Interviewer: The target is a PemK/MazF family toxin from a Thorarchaeota archaeon: MKHIQVRIRDIVYFDLGETRGHETNKTRPCLVTAIPSEAPHGKGPAGMVVVLPLTSSQHNFWTEVRVRKKGKMKNDSFVLCHQIRALDSSRAERRIAEIGSREMKRVKQVLRIMLGI

The starting binder is a nanobody: EVQLVESGGGLVQPGGSLRLSCTTSTSLSRFLGMGWYRQAPGKQRELVASIYINGITEYADSMKGRFTISRDNARNTVFLEMNNLTTEDTAVYYCNAEPGFIKTDEDDYWGQGTQVTVSS

The two are predicted to dock like this:
Amino acid sequence: MKHIQVRIRDIVYFDLGETRGHETNKTRPCLVTAIPSEAPHGKGPAGMVVVLPLTSSQHNFWTEVRVRKKGKMKNDSFVLCHQIRALDSSRAERRIAEIGSREMKRVKQVLRIMLGI
Amino acid sequence: EVQLVESGGGLVQPGGSLRLSCTTSTSLSRFLGMGWYRQAPGKQRELVASIYINGITEYADSMKGRFTISRDNARNTVFLEMNNLTTEDTAVYYCNAEPGFIKTDEDDYWGQGTQVTVSS
């Protein structure tokens, strides 16, 4: 199986797999926010990425960040910073866009405030 | 159109106190956060304090617990209480509002500034 490479600021479809209730197959666009397995001078967790899911539905939560349509995105989308999660990098299926540095700065600001760091 | 109006600046002796106010033309809930910056002559503008929508506050290390940021949502106002002032606190103080990122692609909003002068 070919594993795609991903980078911070990529929007990538991930297979989220395990579901609750009526869900059977979940592939969702996610923003890659961190790759803790990369450690040039030390050890990091192998094969891990930290992501934030995207949705086209606007909920008006302060923890959402608008990302304008770009690349292979179909619409403007909203990064759900409160749904931060770690995934195995092998779950990455298809890279569809890269967000701008300004958009990433806004995501980082919301994460910083939300997490108190 | 967002407008920020600072008040409460003035002349004060070393060791004295001042309370700055910043009133906005819109609900404070429209912003991810609000804060105070200052700029002394010949220096870069620097963060003093911020208060965020979830109530978390931040202070620049140099304030050493002398300053307190607070807000009154009903009056659309953010305050900076400054105690034990020294001549090094002399600057123009600016109110800042950081917009949320869900409905707009906006830069921060700034007030016109209010002068604080600490002198004997």

Where do they meet?

Designer: Numbering each chain sequentially, binder CDR1 and CDR2 cover target W62 and I113. CDR3 lies between the target helix carrying R106, Q109 and V110 and the strand carrying V65 and R66. Every structure and outcome here is computed, with no assay behind it. Each candidate is compared with the incumbent, the best design so far.

Interviewer: With Y to F at position 52, T to S at 104 and D to N at 105, does the binder hold on differently?

Designer: Not really; the predicted hold is similar, so the incumbent stays. In CDR2, F52 still meets target I113 but cannot hydrogen-bond to R112. In CDR3, N105 gives up a salt bridge to target R68, while S104 gains a hydrogen bond there.

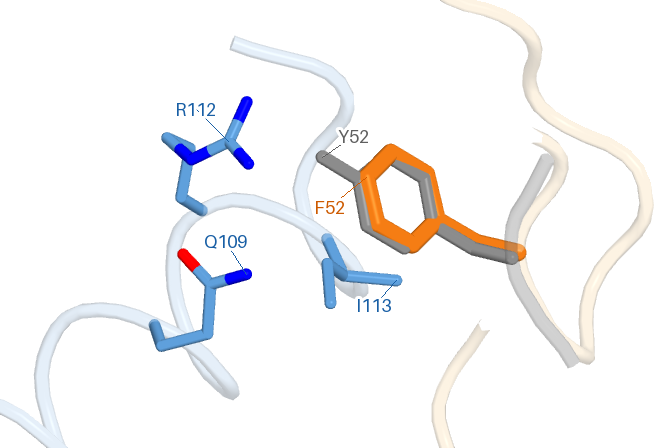
Y to F at position 52, with the old side chain gray, the new one orange and target Q109, R112 and I113 blue. Only one of the repeated predictions is pictured each time, with dashes for its possible hydrogen bonds; the text goes by what most predictions agree on, which may be fewer bonds.

Interviewer: Suppose we introduce E to Q at position 98, F to D at 101 and D to T at 107. What happens?

Designer: Predicted binding decreases, and the binder's placement becomes uncertain. Originally, E98 hydrogen-bonds to target Q109, D107 pairs with R102, and F101 nestles against V65, R106, Q109 and V110. Burying a charge at 101 could be costly, but no substitution is isolated.

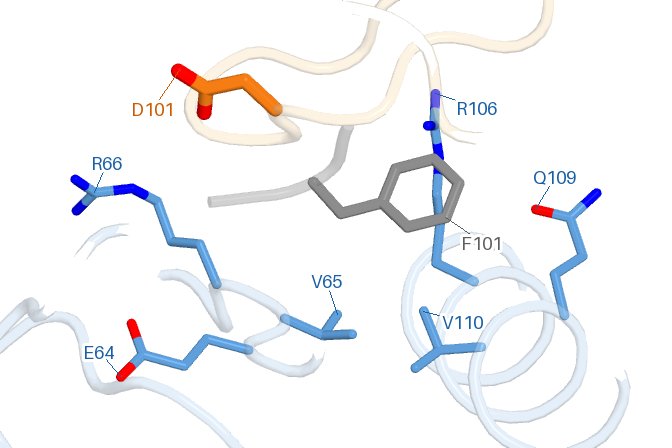
F to D at position 101, near target V65, R106, Q109 and V110.

Interviewer: Is I to V at position 53, with E to I at 58 and D to S at 105, worth synthesizing?

Designer: No, it is predicted to bind far worse, and the model cannot place it reliably. The substitutions shorten a side chain touching target W62 and remove the acids paired with R112 and R68. Any of them might contribute.

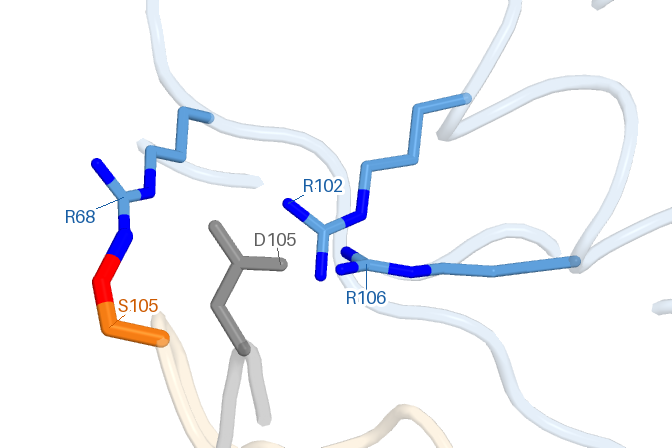
D to S at position 105, near target R68, R102 and R106.

Interviewer: Does Y to F at position 52 alone change the hold?

Designer: No, it is predicted to stay about the same. The ring remains against target I113, while its hydrogen bond to R112 disappears, as does the salt bridge from binder D105. The hydroxyl seems dispensable.

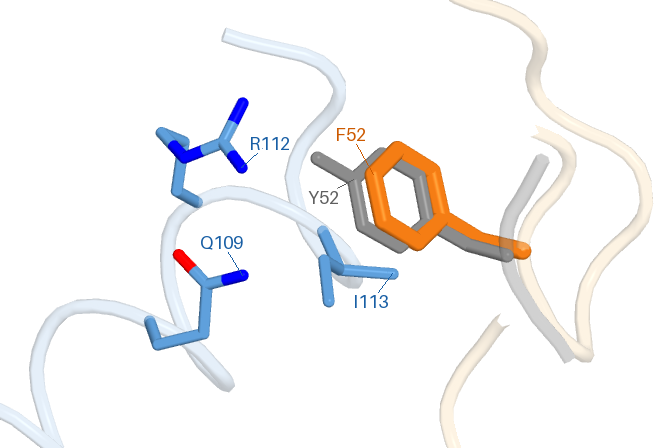
Y to F at position 52, beside target R112 and I113.

Interviewer: What does F to L at position 101 do to binding?

Designer: It decreases in the prediction. Leucine moves to target W62, leaving the pocket between helix and strand and losing the backbone hydrogen bond to R66. Hydrophobicity alone apparently cannot replace the ring.

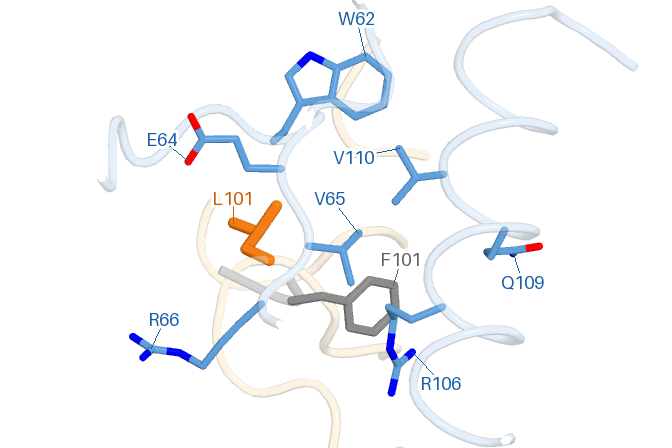
F to L at position 101, among target W62, V65, R66 and V110.

Interviewer: Would E to V at position 98 be worth making?

Designer: Probably not; predicted binding looks unchanged. The hydrogen bond to target Q109 becomes a glancing touch, and binder F101 shifts toward target N60 and F61. The acid appears unnecessary.

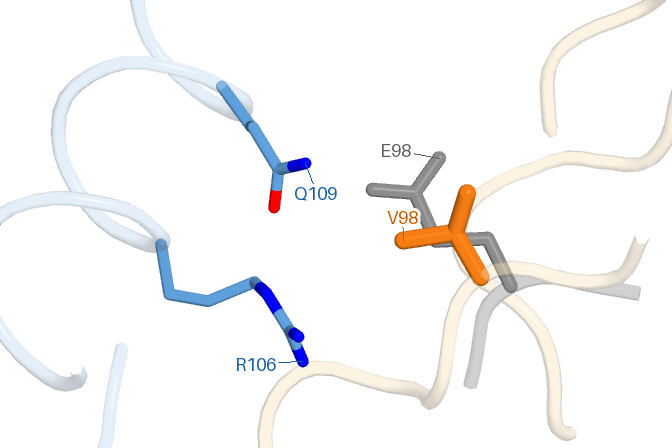
E to V at position 98, near target R106 and Q109.

Interviewer: Does L to R at position 32 alter the grip?

Designer: Yes, the predicted grip is far weaker, with no dependable pose. L32, in CDR1, rests on target W62 and I113. A long, charged side chain likely suits that greasy patch poorly.

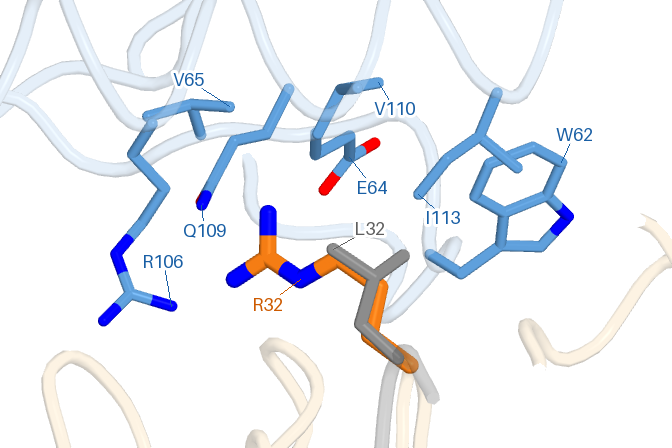
L to R at position 32, near target W62 and I113.

Interviewer: What follows from Y to W at position 52, F to V at 101 and D to K at 107?

Designer: Computed binding falls sharply, and the pose is unresolved. This enlarges the ring on target I113, removes the ring beside V110 and puts a positive charge near R102. Their effects cannot be separated.

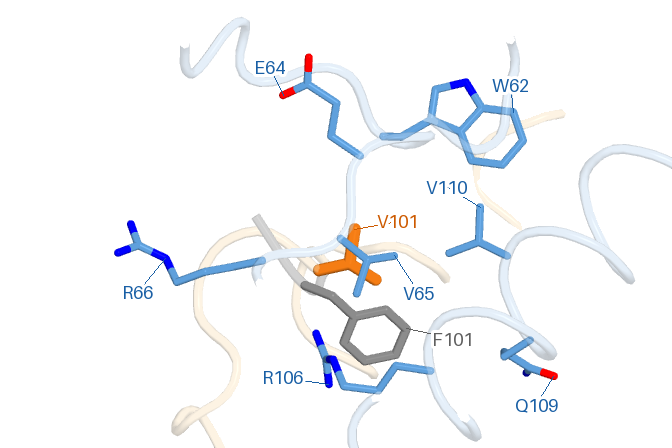
F to V at position 101, near target V65, R106 and V110.

Interviewer: Is I to L at position 56 worth synthesizing?

Designer: Likely so; it is predicted to bind better, and it becomes the incumbent. In CDR2, isoleucine only grazes target I113 and G116, whereas leucine settles against both. Branching farther from the backbone may give a closer fit.

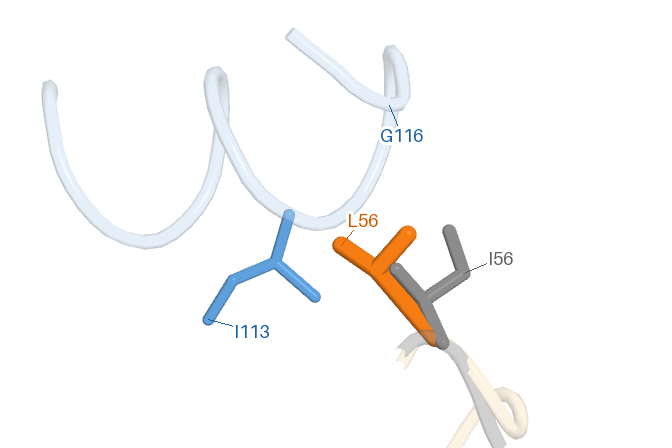
I to L at position 56, beside target I113 and G116.

Interviewer: With G to F at position 100, does the binder hold on differently?

Designer: Yes, it is predicted to hold better, so F100 joins L56 in the incumbent. Glycine makes no lasting contact, while the new CDR3 ring lies against target W62, plausibly covering exposed aromatic surface. The neighboring binder backbone also gains hydrogen bonds to target R66 and R106.

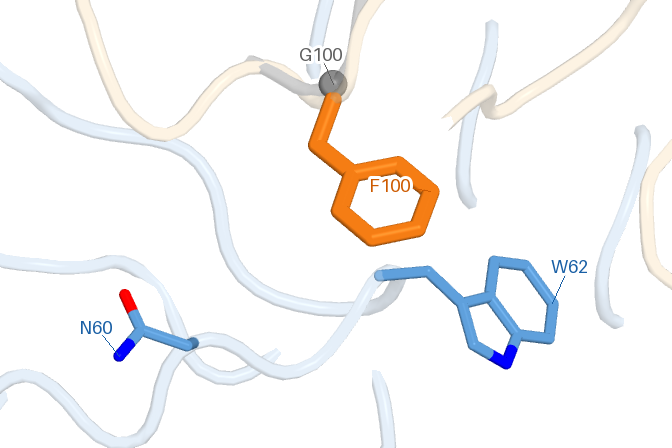
G to F at position 100, beside target N60 and W62.

Interviewer: Suppose we introduce I to Y at position 102?

Designer: Predicted binding drops steeply, leaving no trustworthy pose. I102 sits against target N60, its backbone bonded to R66. Tyrosine may be too bulky there.

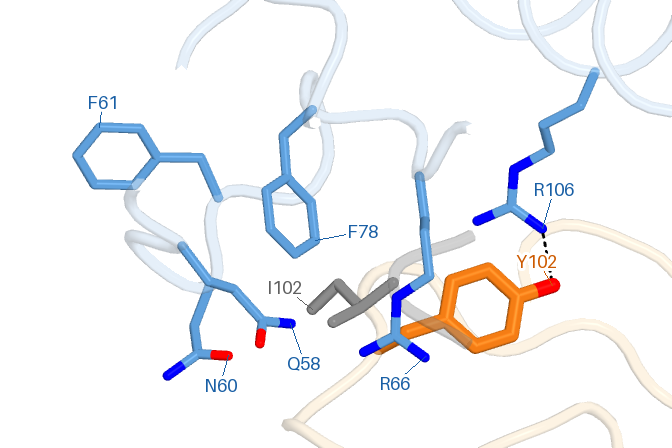
I to Y at position 102, near target N60, R66 and F78.

Interviewer: Should we make Y to E at position 52?

Designer: No, it is expected to bind far worse, and its placement is uncertain. Glutamate might seem a partner for target R112, but it removes the ring covering I113. Since phenylalanine is tolerated, that ring is probably what counts.

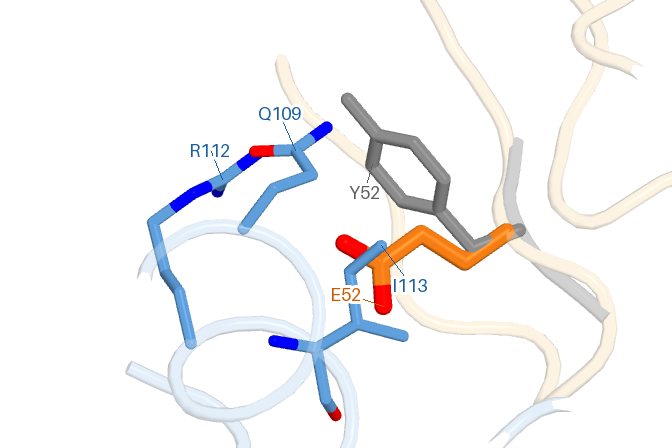
Y to E at position 52, laid onto the earlier design's pose, near target R112 and I113.

Interviewer: Do E to I at position 98, F to G at 100 and T to S at 104 change the hold?

Designer: Yes, the modelled hold weakens. I98 reaches target R106, and S104 trades its R68 contacts for a bond to the R66 backbone. G100 leaves target W62, undoing an earlier gain, which makes it a likely but unproven cause.

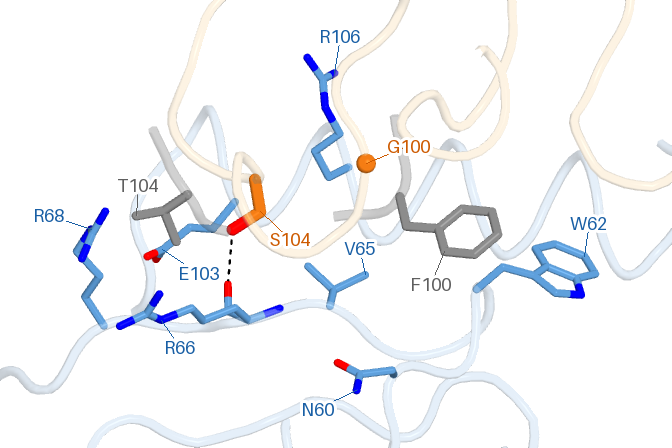
T to S at position 104 and F to G at 100, near target W62, R66 and R68.

Interviewer: What happens with E to L at position 98, I to T at 102 and D to N at 107?

Designer: Predicted binding increases, and all three enter the incumbent. T102 keeps the backbone bond to target R66, hydrogen-bonds to N60 and touches E64 and F78. L98, like the glutamate, just brushes target Q109, and N107 gives up the R102 salt bridge. A small polar residue seems suited to 102, though the gain belongs to the group.

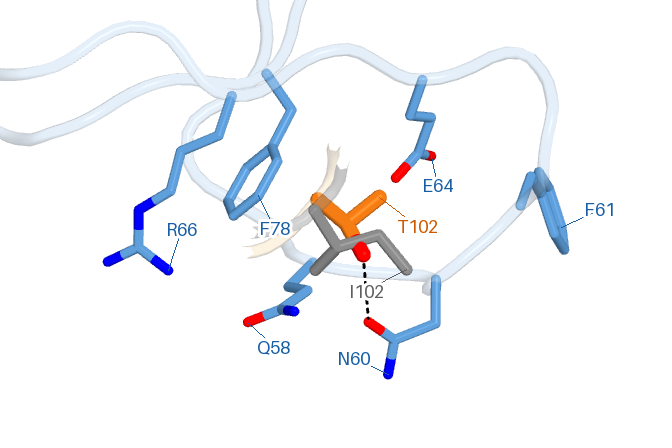
I to T at position 102, among target N60, E64, R66 and F78.

Interviewer: Is I to V at position 53, with L to Y at 56 and F to L at 100, worth making?

Designer: No, it is expected to bind worse. V53 and Y56 keep the same partners, but L100 touches only target W62, where phenylalanine now also reaches N60 and F61. That reduced coverage may contribute.

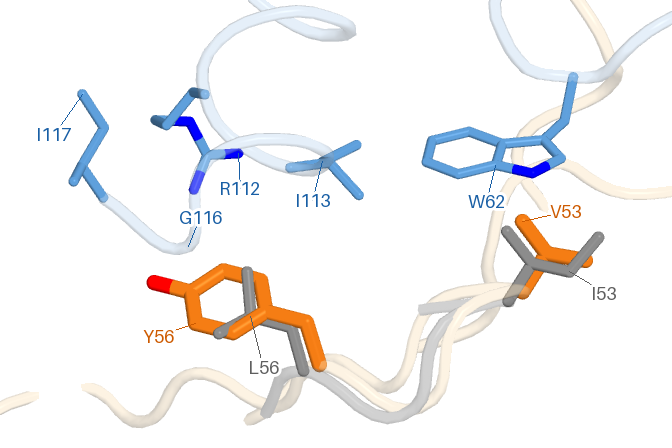
L to Y at position 56 and I to V at 53, near target W62, I113 and G116.

Interviewer: Does N to W at position 54 affect the grip?

Designer: Yes, it loosens greatly in the prediction. Tryptophan touches target W62 and I113 but loses asparagine's hydrogen bond to the I113 backbone. Binder L32, I53 and L56 lose contacts too, suggesting that the large ring displaces its neighbors.

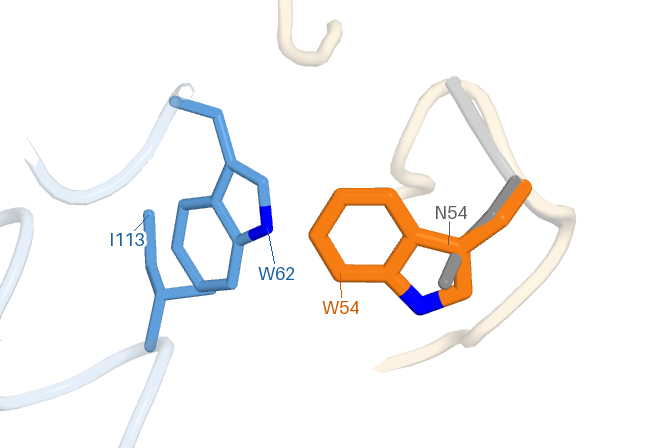
N to W at position 54, with the old binder laid onto the new pose, beside target W62 and I113.

Interviewer: What does D to N at position 105 do?

Designer: Predicted binding stays put, and so does the incumbent. Neither residue touches the target consistently now, which probably explains the indifference.

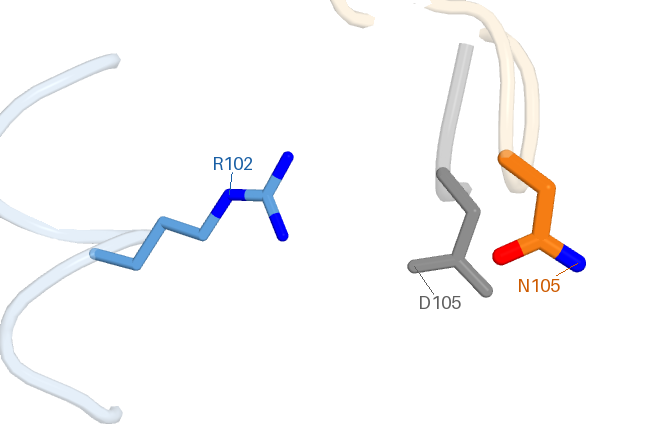
D to N at position 105, shown with target R102.

Interviewer: Is I to W at position 53 worth synthesizing?

Designer: No, it is predicted to bind far worse. Tryptophan still meets target W62, but binder N54 loses both its W62 contact and its bond to the I113 backbone. Crowding is a plausible cause.

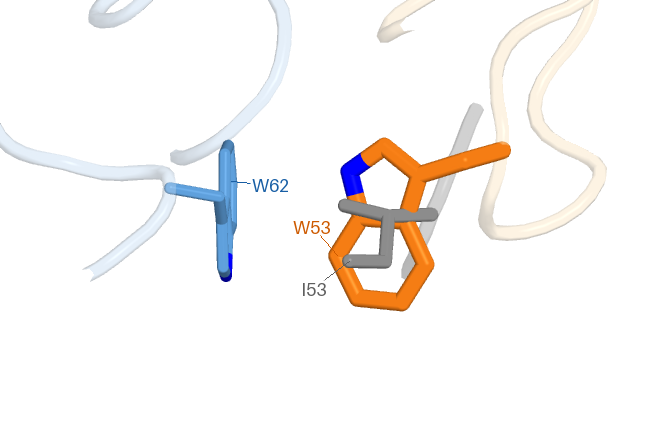
I to W at position 53, beside target W62.

Interviewer: With F to I at position 101, does the binder hold on differently?

Designer: Yes, its computed hold is far weaker. Isoleucine only skims target V65 and R66, losing the helix contacts and backbone bond, and binder T102 loses its bond to target N60. As with leucine, an aliphatic side chain seems unable to anchor this loop.

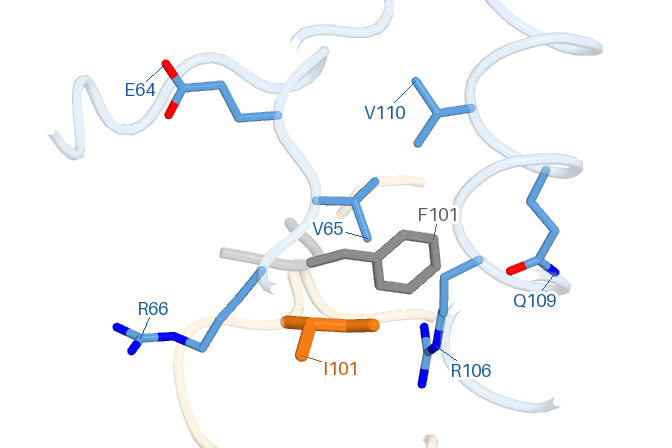
F to I at position 101, near target V65, R66, R106 and V110.

Interviewer: Which design is best overall?

Designer: The one carrying L56, L98, F100, T102 and N107, predicted to bind far better than the start, with a confidently modelled interface: EVQLVESGGGLVQPGGSLRLSCTTSTSLSRFLGMGWYRQAPGKQRELVASIYINGLTEYADSMKGRFTISRDNARNTVFLEMNNLTTEDTAVYYCNALPFFTKTDENDYWGQGTQVTVSS

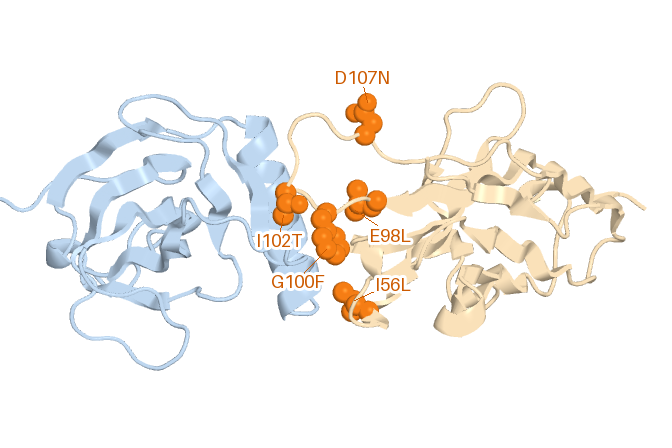
The final complex, with the target pale blue, the binder pale orange and side chains that differ from the start as orange spheres.

Interviewer: What does this target want from a binder?

Designer: The predictions favor close hydrophobic coverage of target W62 and I113, through binder L32, I53, L56, F100 and a tyrosine or phenylalanine at 52, with compact N54 bonding to the target backbone. They favor phenylalanine at 101, between the target's helix and strand, and accommodate threonine at 102 beside target N60. The acids at binder 98, 105 and 107 look expendable. What the predictions disfavor is arginine at 32, glutamate at 52, large rings at 53, 54 or 102, and losing the ring at 101.